Side-chain changes in a minibinder against a BON domain-containing protein

An exposed methionine, set between two tryptophans on one helix, marks the binding site on the target, a BON domain-containing protein from Burkholderiales. The binder is a helical miniprotein of 90 residues. All structures and outcomes described here are computed predictions, and none has been tested experimentally.

Target sequence: MRGVANHLELRPAVEPKDVQRQIVAALHRIATIDAGHVKVEAIGGTVALEGTVHSWAERMAAERAAWMAPGVTHVTNRVTIDSSPVP

Starting binder sequence: SSLEEIGILMFAGLSKRQLLAMLRNMKEYAKEHPGKMSKRERENLMEMAKALLRVARERFGEEDPEFIEEVMEEFNEIEELYEEAEAADQ

Computed backbone of the complex, before any changes:
């Protein structure tokens, strides 16, 4: 093996679908988030979040859940906030 | 404020790299959604960013001033975006 520099790409310890599943499970445990409205895509150690939530607190909770998943090294958060009240 | 308190709890336990990444994601949201955030949501963004900065300073301010400078650079960019949006509302 050639020498490995510390800045080489990180390889996840878990498969991307396992990472996705863990993040989705964590979102379901957050009572204020409708997990069906947040989509999780994992490729290598990078996770992308998409969808809509109702507040900054929900958006940050979703991102935190992704960061806490094993093997995640980068999170791109594309979740938008729709704070419009439902009549 | 209760939102700032929620932010402080949310950012506790995150690494330096994770805090900086979350702050950068806040900045990118603000840059990509000009005019889509209400005044209240812009204020909430600033409260969350301030909470993150407070956590970063309390946990790492003495041991890693370079990290704090990186956090401040990102925070200042968010603050500039906030000020531009406030001026546009005038």
């Amino acid at each position: 093996m050639r020498g490995v520099a510390n800045h080489l790409e990180l390889r996840p310890a878990v498969e991307p679908k396992d990472v996705q599943r863990q993040i989705v499970a964590a979102l379901h445990r957050i009572a204020t988030i409708d997990a069906g409205h947040v989509k999780v895509e994992a490729i290598g150690g990078t996770v992308a979040l998409e969808g809509t939530v109702h507040s900054w607190a929900e958006r940050m909770a979703a991102e935190r859940a992704a960061w806490m998943a094993p093997g995640v090294t980068h999170v791109t958060n594309r979740v938008t906030i729709d704070s419009s009240p439902v009549p | 404020s209760s939102l700032e308190e929620i932010g402080i709890l949310m950012f506790a336990g995150l690494s330096k790299r994770q805090l900086l990444a979350m702050l950068r994601n806040m900045k990118e949201y603000a840059k990509e959604h000009p005019g889509k955030m209400s005044k209240r949501e812009r204020e909430n963004l600033m409260e969350m960013a301030k909470a993150l900065l407070r956590v970063a300073r309390e946990r790492f301010g003495e041991e890693d001033p370079e990290f704090i400078e990186e956090v401040m650079e990102e925070f200042n960019e968010i603050e500039e975006l906030y000020e531009e949006a406030e001026a546009a509302d005038q």

The methionine is target Met60, and the tryptophans are Trp56 and Trp67. In the starting model, binder helix 2 lies across this surface and reaches the neighbouring strand and loops, while helix 1 meets target Met60, Ala61 and Arg64, and helix 3 meets Trp56, Met60 and Ser83. Each trial changes the parent sequence, meaning the best binder so far, and is compared with it.

Trial 1. M22K/M48K puts lysines in place of binder Met22, which rests against target Met60, Glu63 and Trp67, and binder Met48, which touches Met60 from helix 3. The variant is predicted to bind far more weakly and is dropped. It has no reliable placement on the target. Burying charges around Met60 is the likely cost, although the two changes cannot be judged separately.

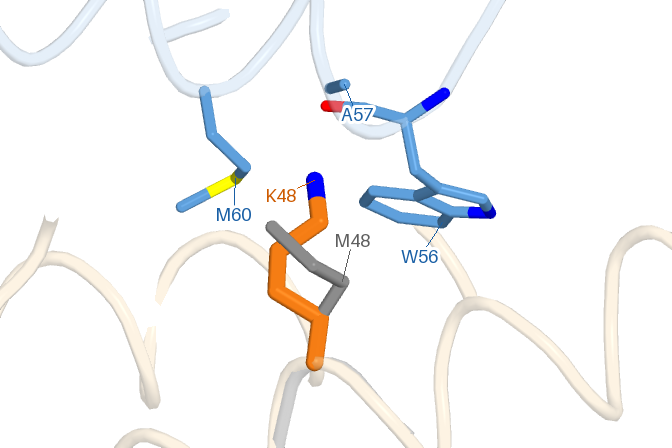
M48K laid onto the parent's pose near target Trp56, Ala57 and Met60, with the old side chain in gray, the new one in orange and target residues in blue. Dashes in these pictures mark polar contacts in a single prediction; the description keeps to bonds found in a majority of the models.

Trial 2. I6Q/P34A changes binder Ile6, which grazes target Ala57 from helix 1, and Pro34, a binder loop residue with no lasting target contact. Computed binding goes up, and the variant becomes the parent sequence. Gln6 only brushes Ala57 and Ala34 stays clear of the target, so the contacts neither explain the gain nor show which change supplies it.

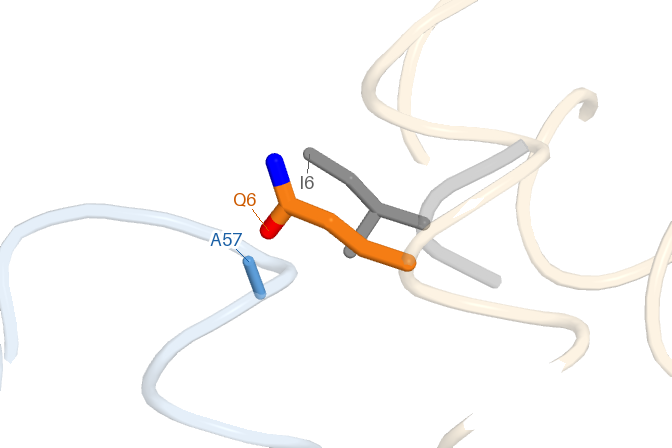
I6Q beside target Ala57.

Trial 3. R17Q/Y29H alters two residues of binder helix 2. Arg17 hydrogen-bonds to the backbone of target Thr73, while Tyr29 lies against target Trp56, Arg59, Thr80 and Ile81 and bonds to the Ile81 backbone. The pair comes out behind in the prediction and is not kept. Gln17 loses touch with the target, and His29 keeps the tyrosine's neighbours but not its hydrogen bond. The shorter ring probably cannot reach the backbone as the tyrosine hydroxyl does, though either change could contribute to the loss.

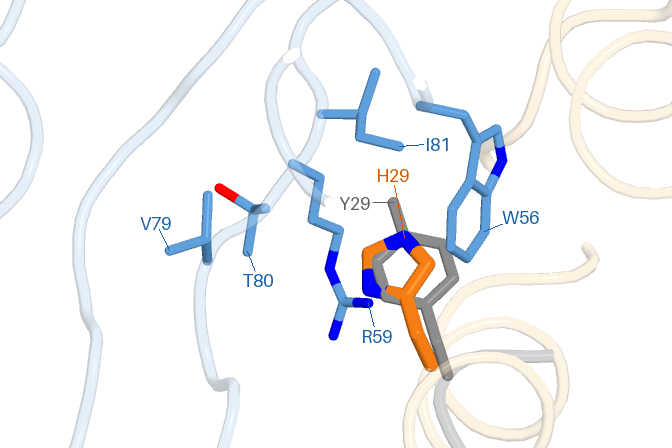
Y29H among target Trp56, Arg59, Val79, Thr80 and Ile81.

Trial 4. L45E introduces an acid in binder helix 3, where Leu45 leans on target Trp56. Predicted affinity falls, and leucine stays. Glu45 forms a salt bridge with target Arg59, but binder Tyr29 loses its packing with Trp56 and Ile81, and binder Met48 parts from target Met60. The new charge pair apparently does not repay the disturbance to the nonpolar contacts around it.

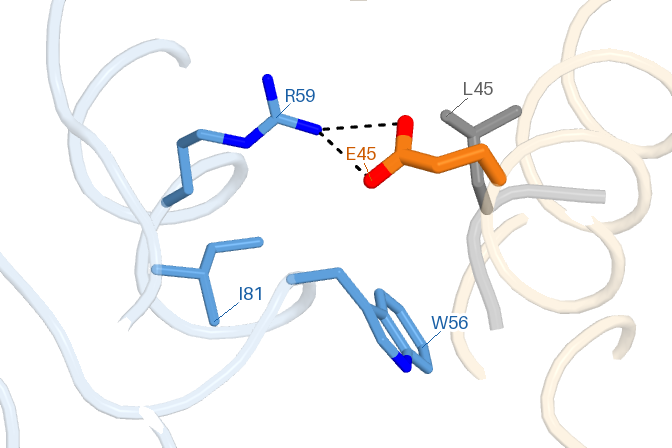
L45E with target Trp56, Arg59 and Ile81.

Trial 5. R17K keeps the positive charge of binder Arg17, which bonds to the backbone of target Thr73. Computed binding is about the same, so the parent sequence stands. Lys17 makes no persistent target contact, and binder Met26 loses a contact with target Trp56. The Thr73 bond therefore seems dispensable, which points tentatively to Y29H as the costlier change in trial 3.

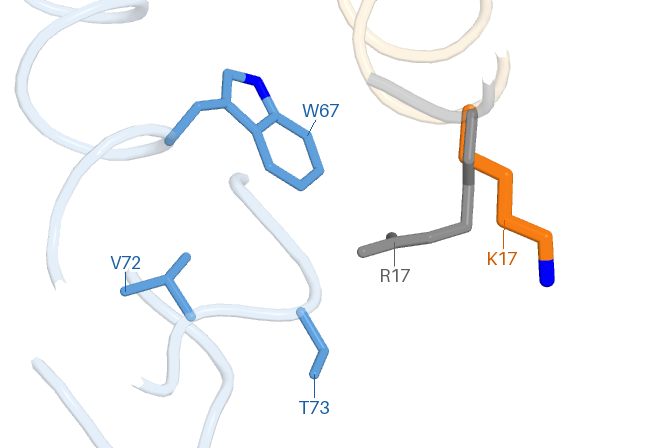
R17K near target Trp67, Val72 and Thr73.

Trial 6. L3N/N25Y replaces binder Leu3, in faint contact with target Ala57, and binder Asn25, which sits against target Glu63 and Asn77 and hydrogen-bonds to Glu63 and the Val75 backbone. The result is a large predicted loss, and both changes are discarded. No dependable bound arrangement emerges. A bulky ring plausibly fits poorly in the asparagine's polar niche, but an effect of L3N is not excluded.

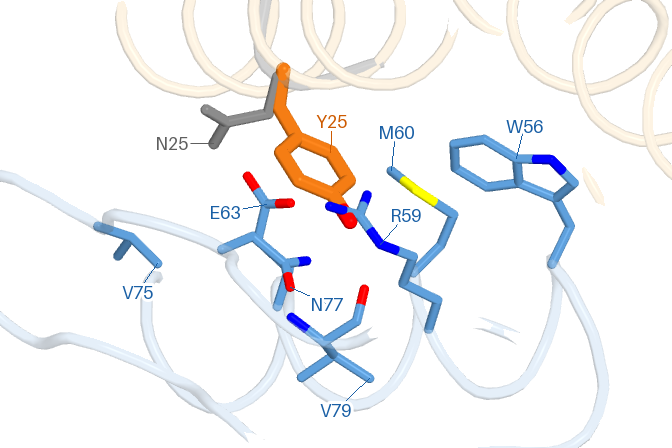
N25Y laid onto the parent's pose, with target residues including Met60, Glu63, Val75 and Asn77.

Trial 7. M26K places a lysine in helix 2, where binder Met26 contacts target Trp56 and Met60. Computed binding goes down sharply, and the change is rejected. The binder no longer settles into a well-defined position. This single change suggests that the nonpolar patch formed by Trp56 and Met60 cannot accommodate a buried charge.

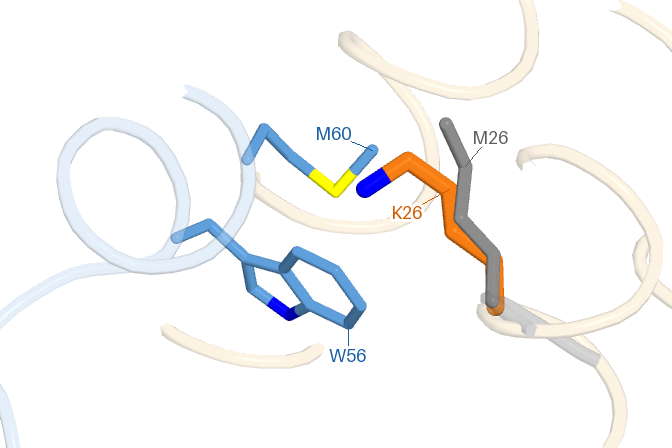
M26K superimposed on the parent's pose beside target Trp56 and Met60.

Trial 8. M26L exchanges the same binder methionine, next to target Trp56 and Met60, for leucine. Predicted affinity holds level, and Met26 is retained. Leu26 touches both target residues as methionine does. Together with trial 7, this implies that the position needs a hydrophobic side chain of about this size, with no special role for sulfur.

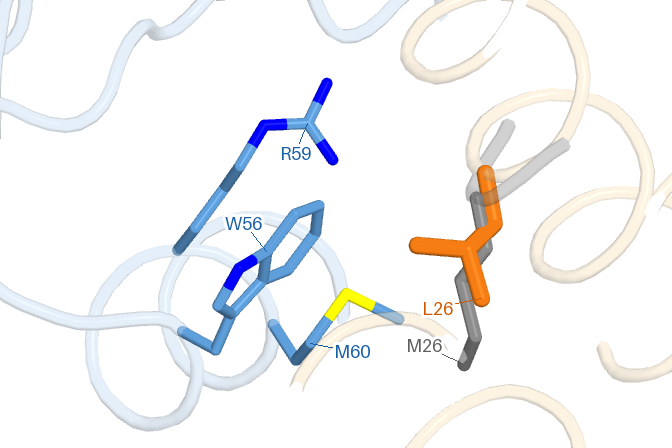
M26L with target Trp56, Arg59 and Met60.

Trial 9. L3F/L9I changes two leucines of binder helix 1, Leu3 skimming target Ala57 and Leu9 skimming target Arg64. The variant is predicted to bind about as tightly as the parent sequence and is not adopted. Phe3 has no stable target contact, and Ile9 remains at the fringe of Arg64. Both seem too peripheral for a different hydrophobic shape to matter.

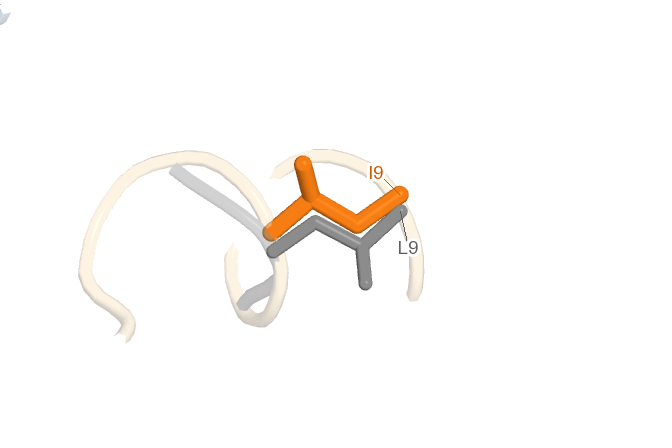
L9I, with no target residue close enough to be drawn.

Trial 10. N25K/L45A changes binder Asn25, the hydrogen-bonding partner of target Glu63 and Val75, and binder Leu45, the neighbour of target Trp56. This variant comes out far behind in the prediction and is dropped. Its position on the target is uncertain. Although lysine could in principle pair with Glu63, it cannot both donate and accept hydrogen bonds as an amide does, which may explain the loss. The share due to L45A is unknown.

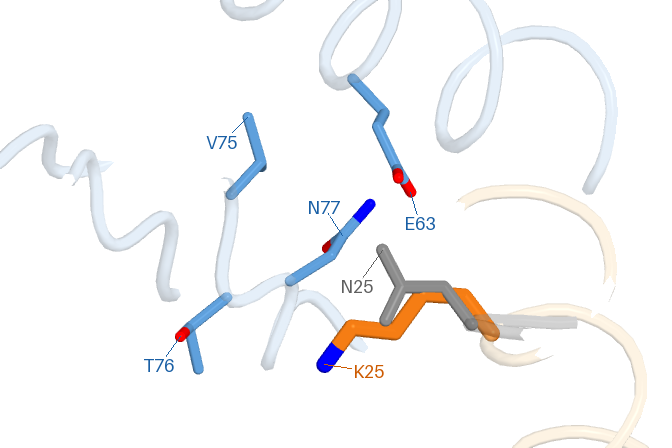
N25K with target Glu63, Val75, Thr76 and Asn77.

Trial 11. A21G removes the methyl group with which binder Ala21, in helix 2, meets target Trp67. The variant is predicted to bind more tightly and becomes the parent sequence. Gly21 only lightly touches target Glu63 and Trp67, but binder Leu14 now packs against target Arg64, and binder Asn25 gains a hydrogen bond to the backbone of target Asn77. Glycine usually destabilizes a helix, yet here the space it frees may let the binder seat more closely.

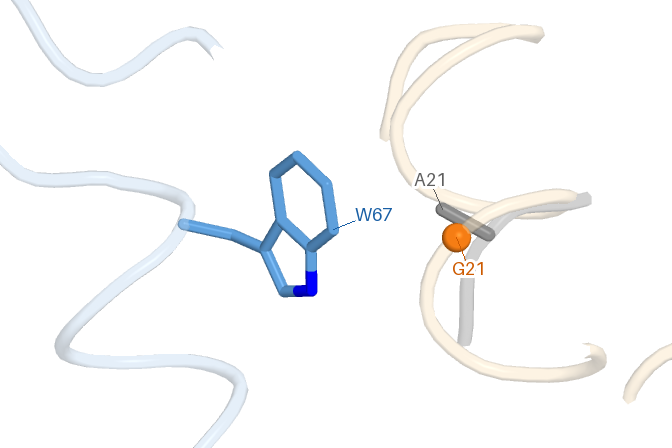
A21G beside target Trp67.

Trial 12. E69R reverses the charge of binder Glu69, a helix 4 residue off the interface. Computed binding hardly moves, and the change is not carried forward. Arg69 also stays away from the target, which probably accounts for the result. An added contact between binder Asn25 and target Thr76 brings no evident benefit.

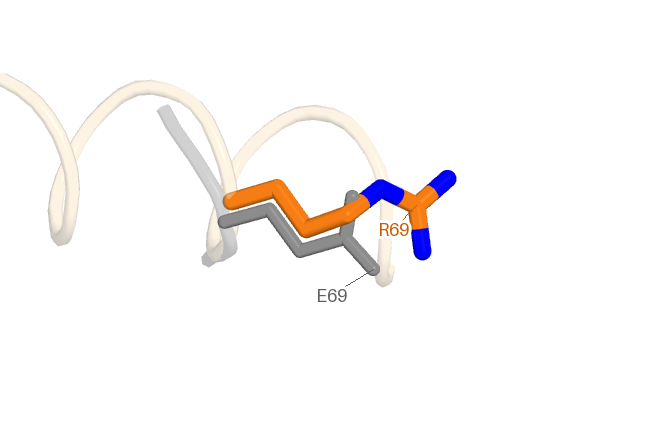
E69R, with no target residue near enough to show.

Trial 13. N25Q/A30L lengthens binder Asn25, now bonded to target Glu63 and the backbones of Val75 and Asn77, and enlarges binder Ala30, which has no regular target contact. Predicted affinity falls steeply, and the parent sequence stands. Gln25 keeps the backbone bonds and touches target Thr76 but loses the bond to Glu63. Leu30 does not engage the target, while the adjacent Tyr29 loses its packing against target Ile81, perhaps because the added bulk shifts helix 2.

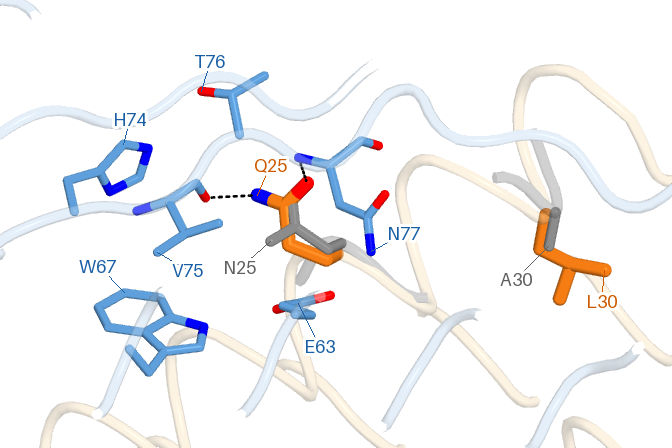
N25Q/A30L with target Glu63, Trp67, His74, Val75, Thr76 and Asn77.

Trial 14. N25Q alone adds a methylene group to the binder amide that links target Glu63, Val75 and Asn77. The outcome is a predicted loss, and asparagine stays. Gln25 again holds the backbone bonds without the Glu63 bond, and binder Met10 stops packing against target Arg64. The shorter amide appears to fit these surroundings better. The loss is milder than in trial 13, suggesting that A30L adds a cost there.

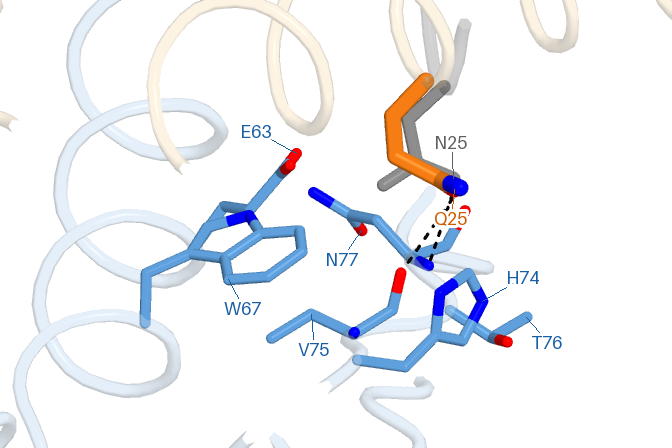
N25Q near target Glu63, Trp67 and His74 through Asn77.

Trial 15. N44D turns binder Asn44, which touches target Trp56 from helix 3, into an acid of similar shape. The two designs come out even in the prediction, and Asn44 remains. Asp44 preserves the Trp56 contact, so this position may be exposed enough for water to solvate a charge.

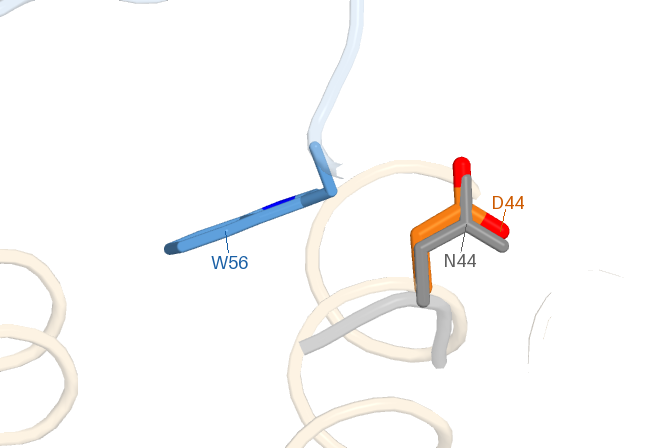
N44D beside target Trp56.

Trial 16. E70D shortens binder Glu70, which lies in helix 4 without a sustained target contact. Predicted affinity is essentially unchanged, and the parent sequence is kept. Asp70 carries the same charge and likewise sits off the interface, consistent with the lack of effect.

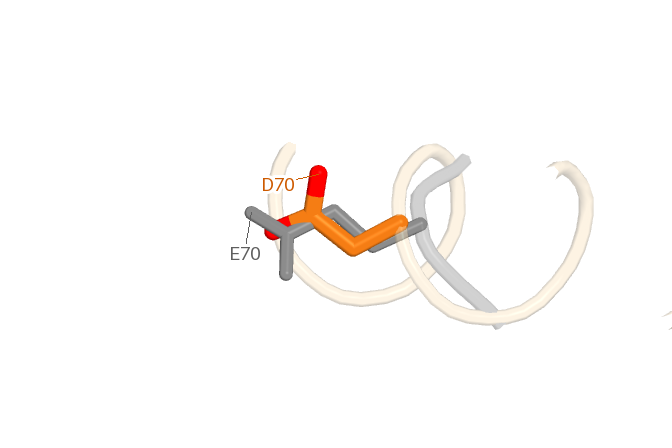
E70D, with no target residue within drawing range.

Trial 17. N25Q/L45G combines the longer amide at binder Asn25, the partner of target Glu63, Val75 and Asn77, with removal of the binder Leu45 side chain from target Trp56. Computed binding stays about level, and neither change is adopted. Gln25 makes the same contacts as in trial 14, and Gly45 scarcely reaches Trp56. L45G thus seems to offset the cost of N25Q, in a way the contacts do not explain. The loss with L45E may therefore owe more to the added charge than to the missing leucine.

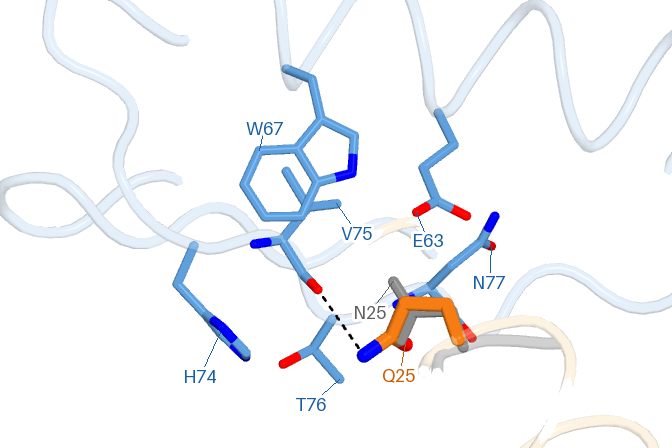
N25Q with target residues including Glu63, Val75, Thr76 and Asn77.

Trial 18. E66A removes the charge of binder Glu66, a helix 4 residue that does not engage the target. There is no appreciable predicted gain or loss, and the change is left out. Ala66 makes no lasting contact either, supporting the view that this stretch of helix 4 has little part in recognition.

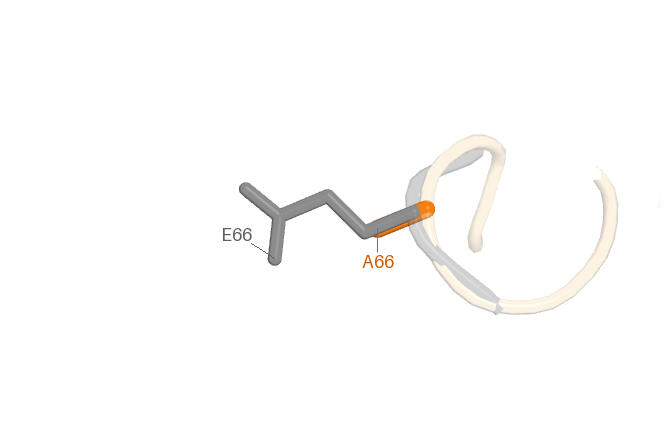
E66A, with no target residue close enough to appear.

The best design overall is the one from trial 11, which carries I6Q/A21G/P34A. It is predicted to bind far more tightly than the starting binder, and its interface is modelled with confidence.

Final binder sequence: SSLEEQGILMFAGLSKRQLLGMLRNMKEYAKEHAGKMSKRERENLMEMAKALLRVARERFGEEDPEFIEEVMEEFNEIEELYEEAEAADQ

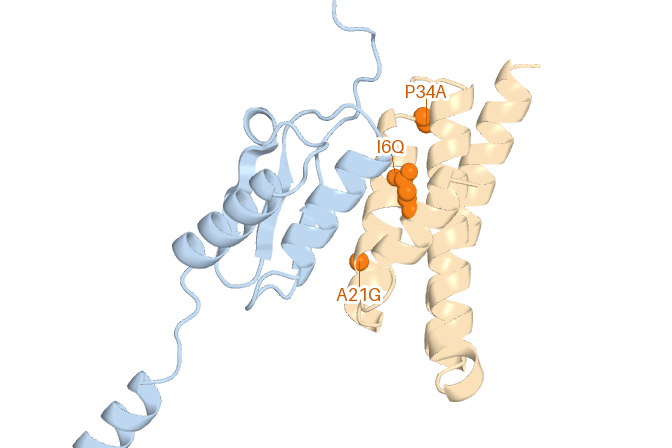
The whole final complex, with the target in pale blue, the binder in pale orange and the side chains that differ from the start as orange spheres.

The predictions favor a binder that covers target Trp56, Met60 and Trp67 with uncharged, mostly hydrophobic side chains. Binder Met10, Phe11, Met22, Met26 and Met48 surround Met60, and leucine serves about equally at position 26. Binder Gln18 and Met22 meet Trp67, beside which glycine is preferred to alanine at position 21. Binder Tyr29, Asn44 and Leu45 cover Trp56.

Around this core, the predictions favor polar groups that reach the target backbone. Binder Asn25 links target Glu63 to the Val75 and Asn77 backbones, and binder Tyr29 bonds to that of Ile81, although the evidence for tyrosine comes from a paired change. The Gln6/Ala34 pair is also favored, for unclear reasons, while binder positions 9, 44, 66, 69 and 70 tolerate the changes tried, and position 17 accepts lysine. The changes to avoid are those that bring charge into the nonpolar patch, even where a salt bridge can form, and probably those that add bulk at position 30. Longer side chains at position 25 are also disfavored, with glutamine breaking even only alongside Gly45.